Designing a nanobody against a Streptococcus equi LytR/AlgR family response regulator

The site on this LytR/AlgR family transcription factor posed a problem of mixed chemistry. Hydrophobic side chains lay among acids and amides, so a binder had to cover greasy surface while replacing the water it stripped from polar groups.

Target: MALCDDNKAFATAVEDLLYQYNQLVPVELDIYEDPCQLIQSLSNDYHIFLLDIEMDNMSGIALAEHIRKDNLSAIIIFLTSHKEYMENIFHVQTFDYLIKPLNEPYFFECLNRALRVLELDKNFLPFHLATPTIA

Starting nanobody: QVQLVESGGGLVQAGGSLRLSCGASGTILSDLYVGWYRQASGKQRELVASIWPDGNTQYADSVKGRFTISRDNAKNTVYLQMNSLKPEDTAVYYCKADPLDRYDNTNYWGQGTQVTVSS

Backbone model:
Amino acid sequence: MALCDDNKAFATAVEDLLYQYNQLVPVELDIYEDPCQLIQSLSNDYHIFLLDIEMDNMSGIALAEHIRKDNLSAIIIFLTSHKEYMENIFHVQTFDYLIKPLNEPYFFECLNRALRVLELDKNFLPFHLATPTIA
Amino acid sequence: QVQLVESGGGLVQAGGSLRLSCGASGTILSDLYVGWYRQASGKQRELVASIWPDGNTQYADSVKGRFTISRDNAKNTVYLQMNSLKPEDTAVYYCKADPLDRYDNTNYWGQGTQVTVSS
């Protein structure tokens, strides 16, 4: 899982929430303060992106468009202080958006839903690969 | 004004059982997320078990198969049944209720109940 947000205090709050979440389900977090550094690290093959919308050099929406050029299956979740961005995120296959400061049960439920989707994709791929060579 | 009160803690031998209760006034718990958390001396508070308004439940790996969260709507109470208790389960146990409002991060905590598991 990758977080891209230039606010260090918020990144610490996300780390604290994930410490609690790891008691339920193990997850790993990489933090990027600069969208360009995340773009350079996309070879790490992240399944979940937590993207702040308002960042200096590049918006989270523009970052999500960049990710979507080569990755249509990753889960993208936006983090925002303002609800007015809801119309702007529809074109970028967005899984969900969360309002800052994060509500713990909302964040955990969002992650639970995201992991269920990724689990189903894994189960579908193994079944598909096991079938075609015999028929 | 919302108040949560935990009860049912105490001293118990390893392998024993306890049932914790979280009773509420000023709200209806069946409309809320309710979580049981614990804090051992010198450690961070950790989530143990949770129940959502739809009845869905979730458990920490350390307590799966031993602890059960449940809700009695008629008594406006959430329970944590703790079986096969271990010394590592010793902590202050808290209930937390959250209205699950996307735009309002208000939540409520009880004052806690001590659970001590002796070997």

All structures and outcomes here were computed, and none was tested experimentally. Numbering is sequential along each chain, not by an antibody scheme.

Initially, the nanobody's framework met target Y19, Q20, Q23 and L24, while binder Y37 and K96 engaged target E104. CDR3 ran along the target from D96 to Y106. Each mutant was made from the best design so far, the baseline.

1. Against the baseline, the Y33F/R102D/N105L mutant's predicted hold was far looser. In CDR1, Y33 had rested on target P105; in CDR3, R102 had formed a salt bridge with target D96, and N105 hydrogen bonds with target L102 and N103. No reliable pose emerged. Placing an acid opposite an acid was one plausible cause.

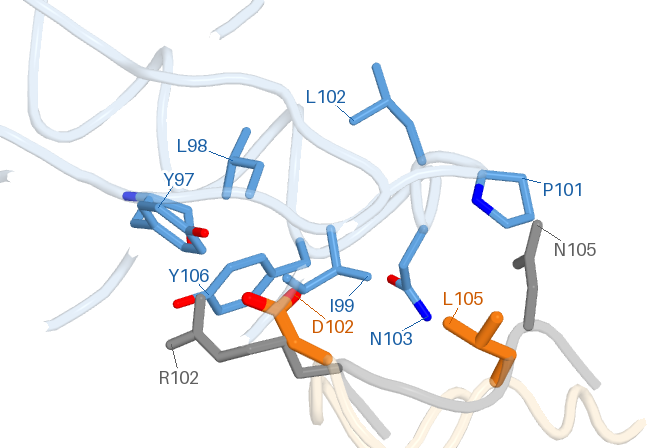
R102D and N105L near target Y97, L102 and N103, with old side chains gray, new ones orange and target residues blue. The close-ups each come from a single predicted structure, whose polar contacts are dashed; a bond that most other predictions lack is treated as absent in the text.

2. R102Y with Y103H was predicted to make the binder far less potent at binding. Both original CDR3 residues had hydrogen-bonded to target Y97 and leaned on target I99. The mutant could not be placed confidently, perhaps because tyrosine lacked arginine's charge and histidine lacked tyrosine's reach.

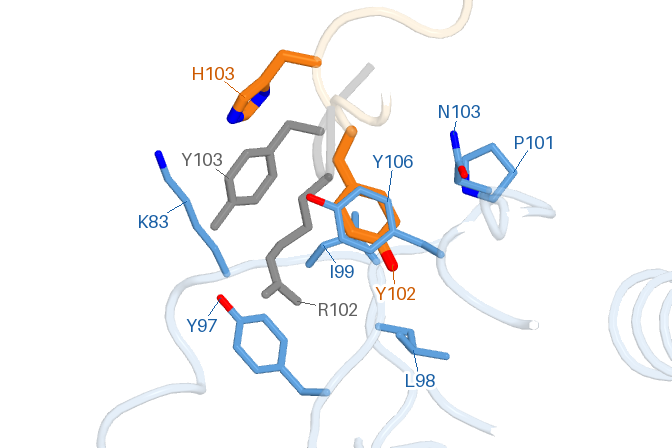
R102Y and Y103H, overlaid on the earlier pose, near target K83, Y97 and I99.

3. With Q58W and D104S, the modelled binder appeared to bind far less tightly. Q58 in CDR2 had hydrogen-bonded to target N112, while D104 in CDR3 only grazed target N103. The bulky indole may have fitted poorly, but no dependable pose was available to check.

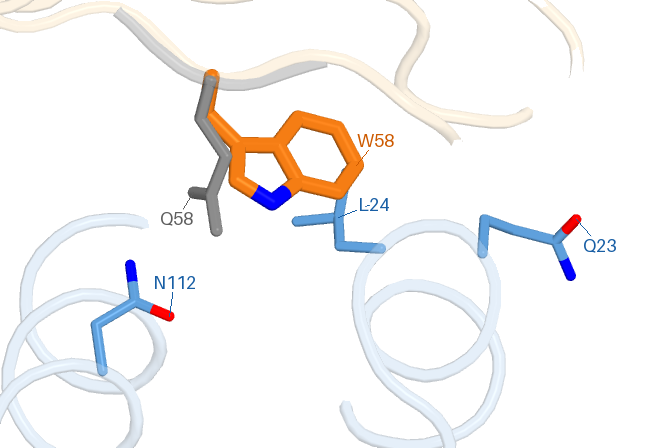
Q58W, overlaid on the earlier pose, near target Q23, L24 and N112.

4. My reading of the prediction was that Y59E, D98P and L100M greatly weakened binding. Binder D98 and L100 had flanked target P105, D98 also bonding to target N103, and Y59 had brushed target L24. The pose became uncertain, possibly because proline distorted CDR3.

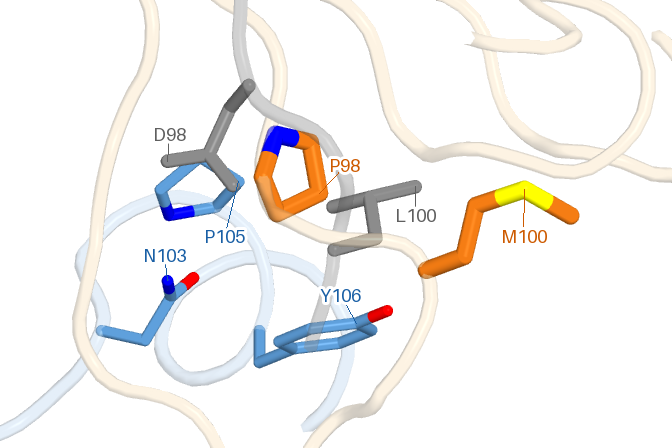
D98P and L100M near target N103, P105 and Y106.

5. The computed grip of Q58Y/D98T/D101S was looser than the baseline's. The changes replaced the side chains bonding to target N112 and N103, Q58 and D98, along with the marginally involved D101. Without a trustworthy pose, I could only suspect that those bonds went unreplaced.

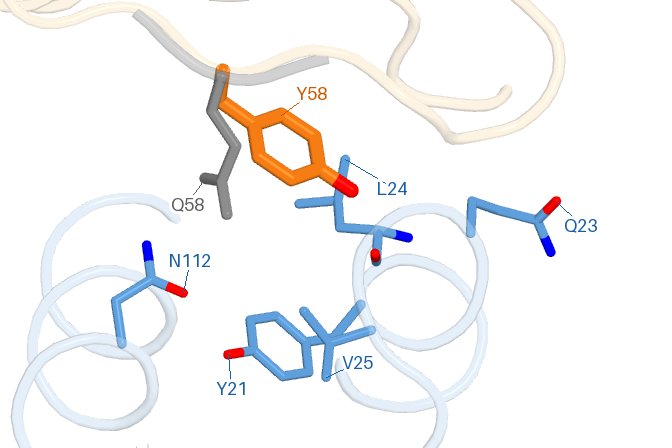
Q58Y, overlaid on the earlier pose, near target L24 and N112.

6. R102V and N105W lowered the expected binding potency, leaving the starting design as the baseline. Valine could not reproduce arginine's salt bridge to target D96, and tryptophan may have crowded the loop at target L102 and N103. No convincing placement was found.

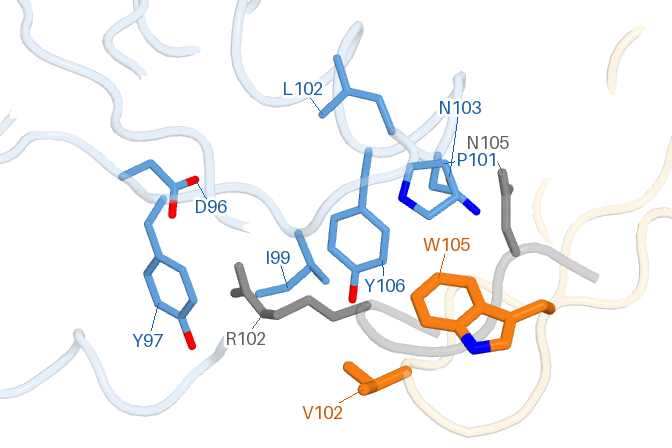
R102V and N105W, overlaid on the earlier pose, near target D96, L102 and N103.

7. With T57P and N105S, the binder was predicted to bind far more tightly, and this became the baseline. Binder S105 lay against target P101, giving up asparagine's bonds to target L102 and N103, and binder D98 lost its bond to N103 too. Framework Y37 and L47 gained packing against target Q20, and E46 against target Q23. Position 57 in CDR2 made no lasting contact either way. Proline may have stiffened that loop, or the smaller serine allowed better seating; the two could not be separated.

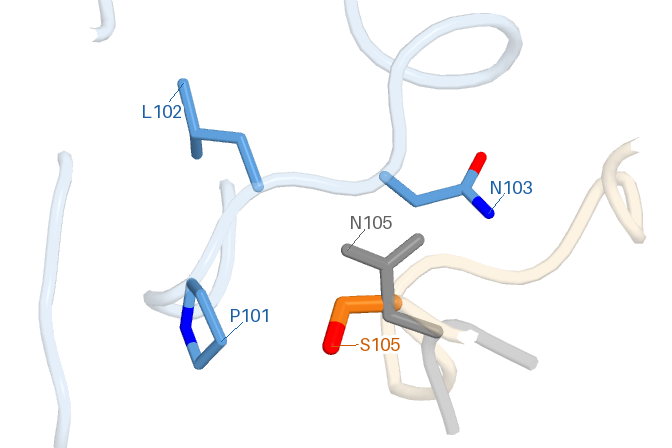
N105S near target P101, L102 and N103.

8. Beside the new baseline, Y33P/P99D/D101E had a much looser predicted hold. Binder Y33 had covered target P105, and the backbones of P99 and D101 had bonded to target N103. Adding one proline and removing another may have reshaped both loops, though the mutant's pose was unresolved.

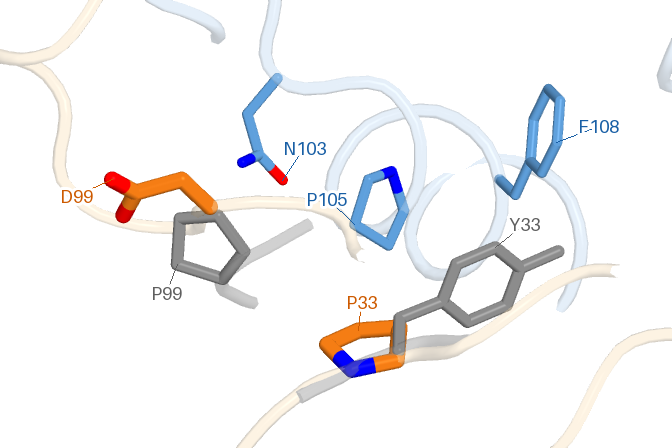
Y33P and P99D, overlaid on the earlier pose, near target N103, P105 and F108.

9. W52Y and L100F raised the predicted binding potency, and both were kept. In CDR2, W52 had touched target P105, F108 and E109. Tyrosine relinquished F108 but added a hydrogen bond to the P105 backbone. Binder F100 met target P105, Y106 and E109, as leucine had. Either the new bond or a flat ring against proline and tyrosine could have explained the gain.

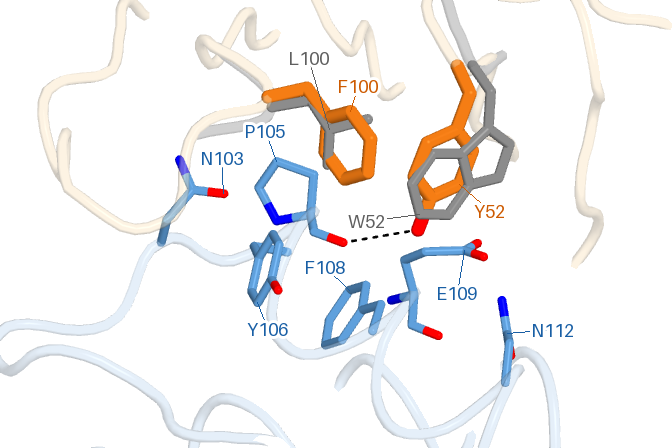
W52Y and L100F near target P105, Y106, F108 and E109.

10. I took from the model that F100P with S105N weakened binding sharply. Proline removed the aromatic ring lying on target P105 and Y106 and constrained the CDR3 backbone, while asparagine returned beside target P101. Either might have contributed to the lack of a credible pose.

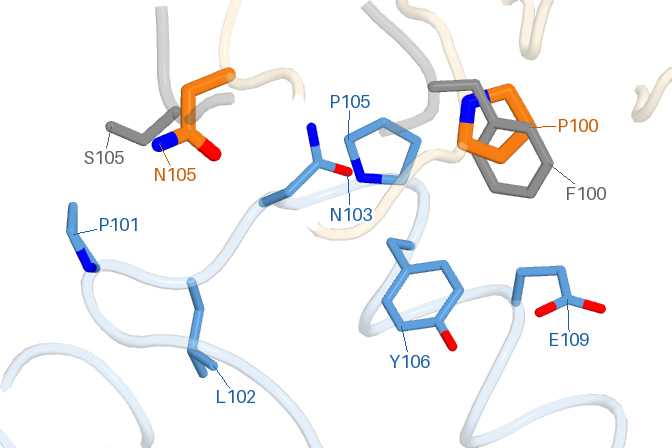
F100P and S105N near target P101, P105 and Y106.

11. With Q58L, D98S and N107Y, the modelled binder appeared to bind more tightly, and all three were carried forward. Binder Q58 by then sat against target L24, as did its replacement, a more natural hydrophobic partner. Binder S98 only skimmed target P105, where aspartate had packed, perhaps sparing the cost of burying a charge. Position 107 stayed out of regular contact, and binder L47 lost its packing against target Q20. No single change could be credited.

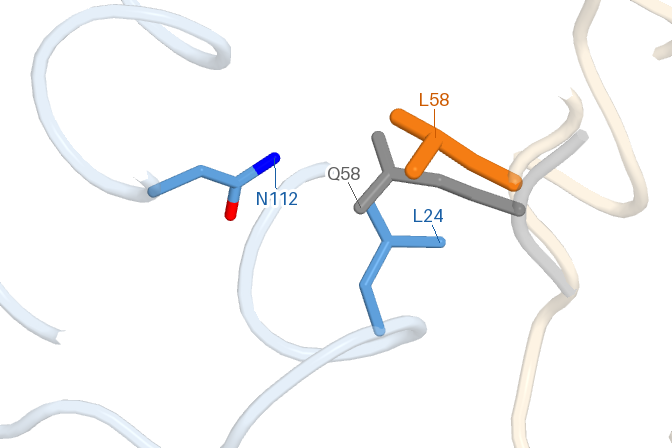
Q58L near target L24 and N112.

12. The F100I/Y103Q mutant's computed hold was far looser than the baseline's. Binder I100 kept target P105 and Y106 but lost E109. Binder Q103 kept target I99 but lost K83 and the hydrogen bond to Y97. New contacts from binder S98 to target N103 and P105 did not compensate, suggesting that one or both aromatic rings mattered.

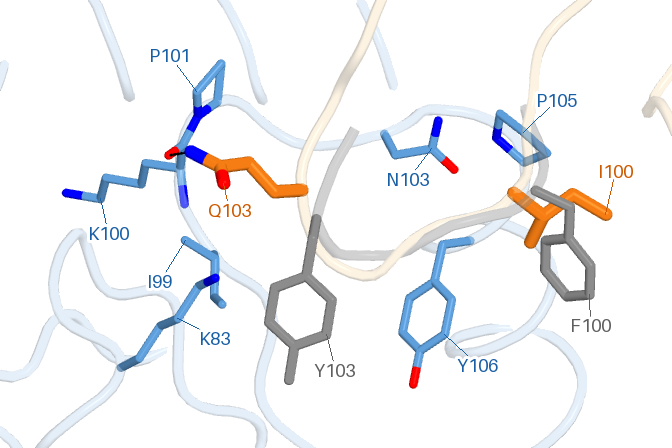
F100I and Y103Q near target K83, I99, P105 and Y106.

13. L58M, S105N and Y107P were expected to leave the binder less potent at binding. Binder M58 reached target N112 as well as L24, and N105 exchanged target P101 for a bond to the L102 backbone and contact with N103. Position 107 still had no stable partner. These contacts did not explain the decline.

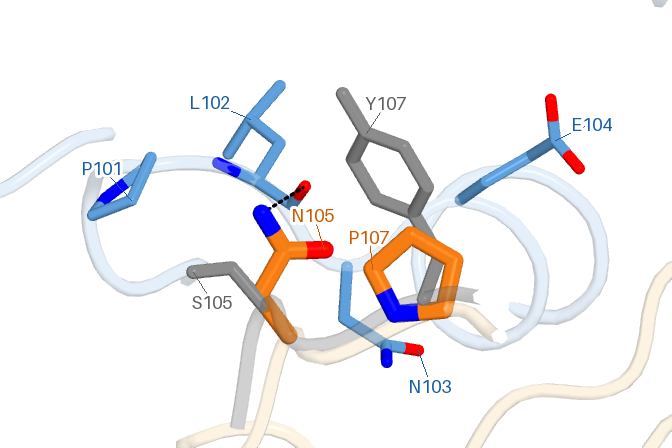
S105N and Y107P near target P101, L102 and N103.

14. With Y52R and S98Y, predicted binding was far less tight. Binder Y52 had both bonded to and covered target P105, which S98 scarcely reached. The mutant had no well-defined pose. Losing one ring, or forcing another into a small space, probably outweighed any attraction of arginine to target E109.

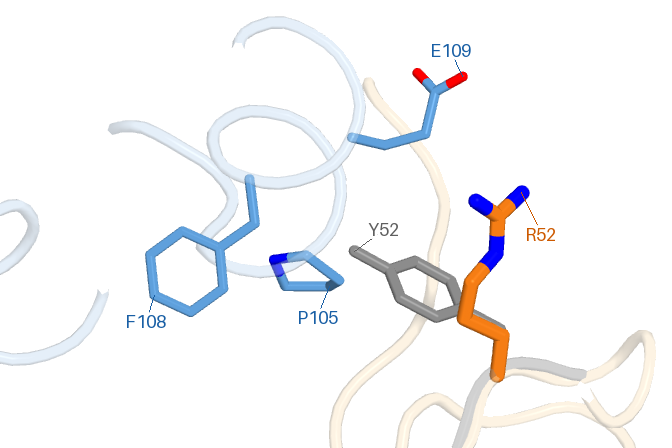
Y52R, overlaid on the earlier pose, near target P105, F108 and E109.

15. My conclusion from the prediction was that Y52R with R102K greatly weakened binding. Besides removing the tyrosine on target P105, this replaced an arginine that had paired with target D96, hydrogen-bonded to Y97 and Y106, and lain against I99. Lysine kept the charge but not the flat, branched guanidinium. The complex could not be modelled with confidence.

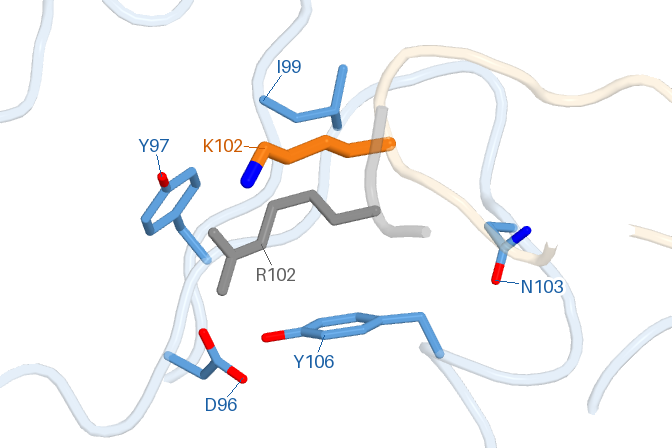
R102K, overlaid on the earlier pose, near target D96, Y97 and Y106.

16. Against the baseline, S98D/R102K had a looser predicted grip. Binder K102 preserved the salt bridge to target D96, the Y97 backbone bond and packing against Y106, but lost the bonds to both tyrosine side chains and packing against Y97 and I99. Binder D98 gained a bond to target N103 and closer contact with P105. Charge alone seemed insufficient at 102, although the aspartate may have shared the blame.

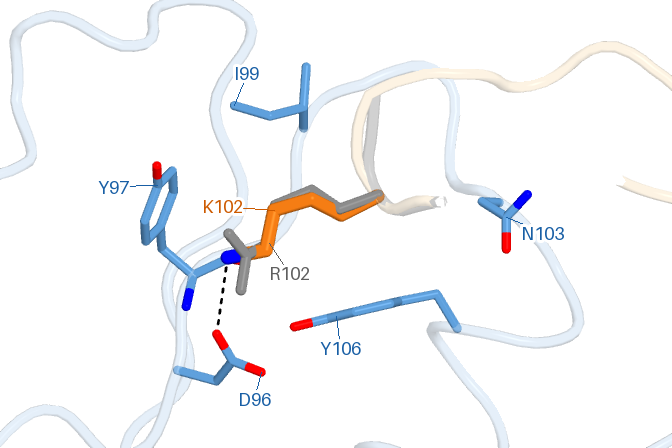
R102K near target D96, Y97, I99 and Y106.

17. Y52W, F100Y and S105N made the modelled binder far less potent at binding. Binder W52 regained target F108 but lost E109 and the P105 backbone bond. Binder Y100 and N105 kept their predecessors' partners. The visible losses were at 52, but accommodating the new hydroxyl or amide could also have been costly.

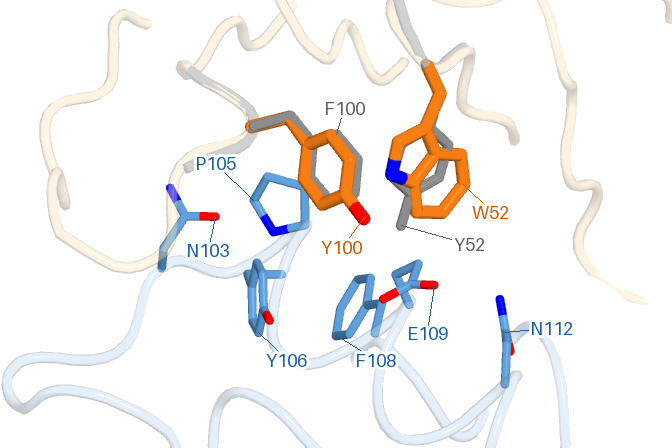
F100Y and Y52W near target P105, Y106, F108 and E109.

18. With P57A and D104Y, the binder was computed to bind less tightly. Position 57 remained without a consistent contact, and 104 kept its backbone bond to target N103, but binder R102 lost a hydrogen bond to target Y97. I suspected an indirect effect on loop shape.

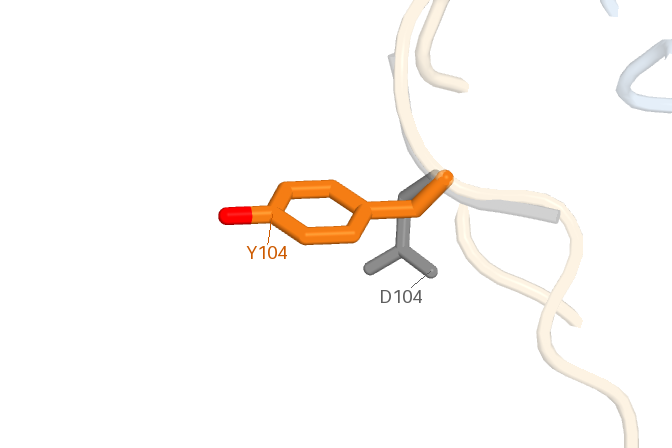
D104Y, with no target residue near enough to draw.

The best design was mutant 11, carrying W52Y, T57P, Q58L, D98S, L100F, N105S and N107Y. It had a confidently modelled interface and was predicted to bind far better than the start.

Final nanobody: QVQLVESGGGLVQAGGSLRLSCGASGTILSDLYVGWYRQASGKQRELVASIYPDGNPLYADSVKGRFTISRDNAKNTVYLQMNSLKPEDTAVYYCKASPFDRYDSTYYWGQGTQVTVSS

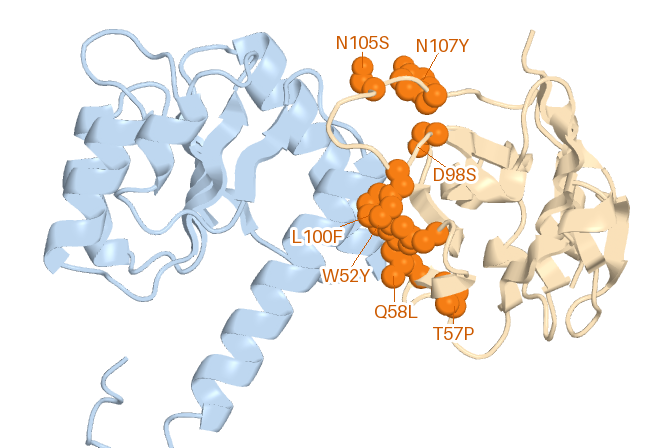
The final complex, with target pale blue, binder pale orange and side chains that differ from the start as orange spheres.

The predictions favored a CDR3 with R102 reaching target D96, Y97 and Y106, and Y103 lying on target K83 and I99. They favored rings around target P105, supplied by binder Y33, Y52 and F100, and leucine at binder 58 against target L24. Small serines at binder 98 and 105 and proline at 57 accompanied gains. The framework residues facing target Y19 to L24, and binder Y37 and K96 on target E104, were never varied.

The predictions disfavored mutants that replaced binder R102 or Y103, put arginine at 52 or an aromatic at 58, restored asparagine at 105, or introduced proline at 33, 98, 100 or 107. Because every mutant combined changes, each of these preferences remained an inference.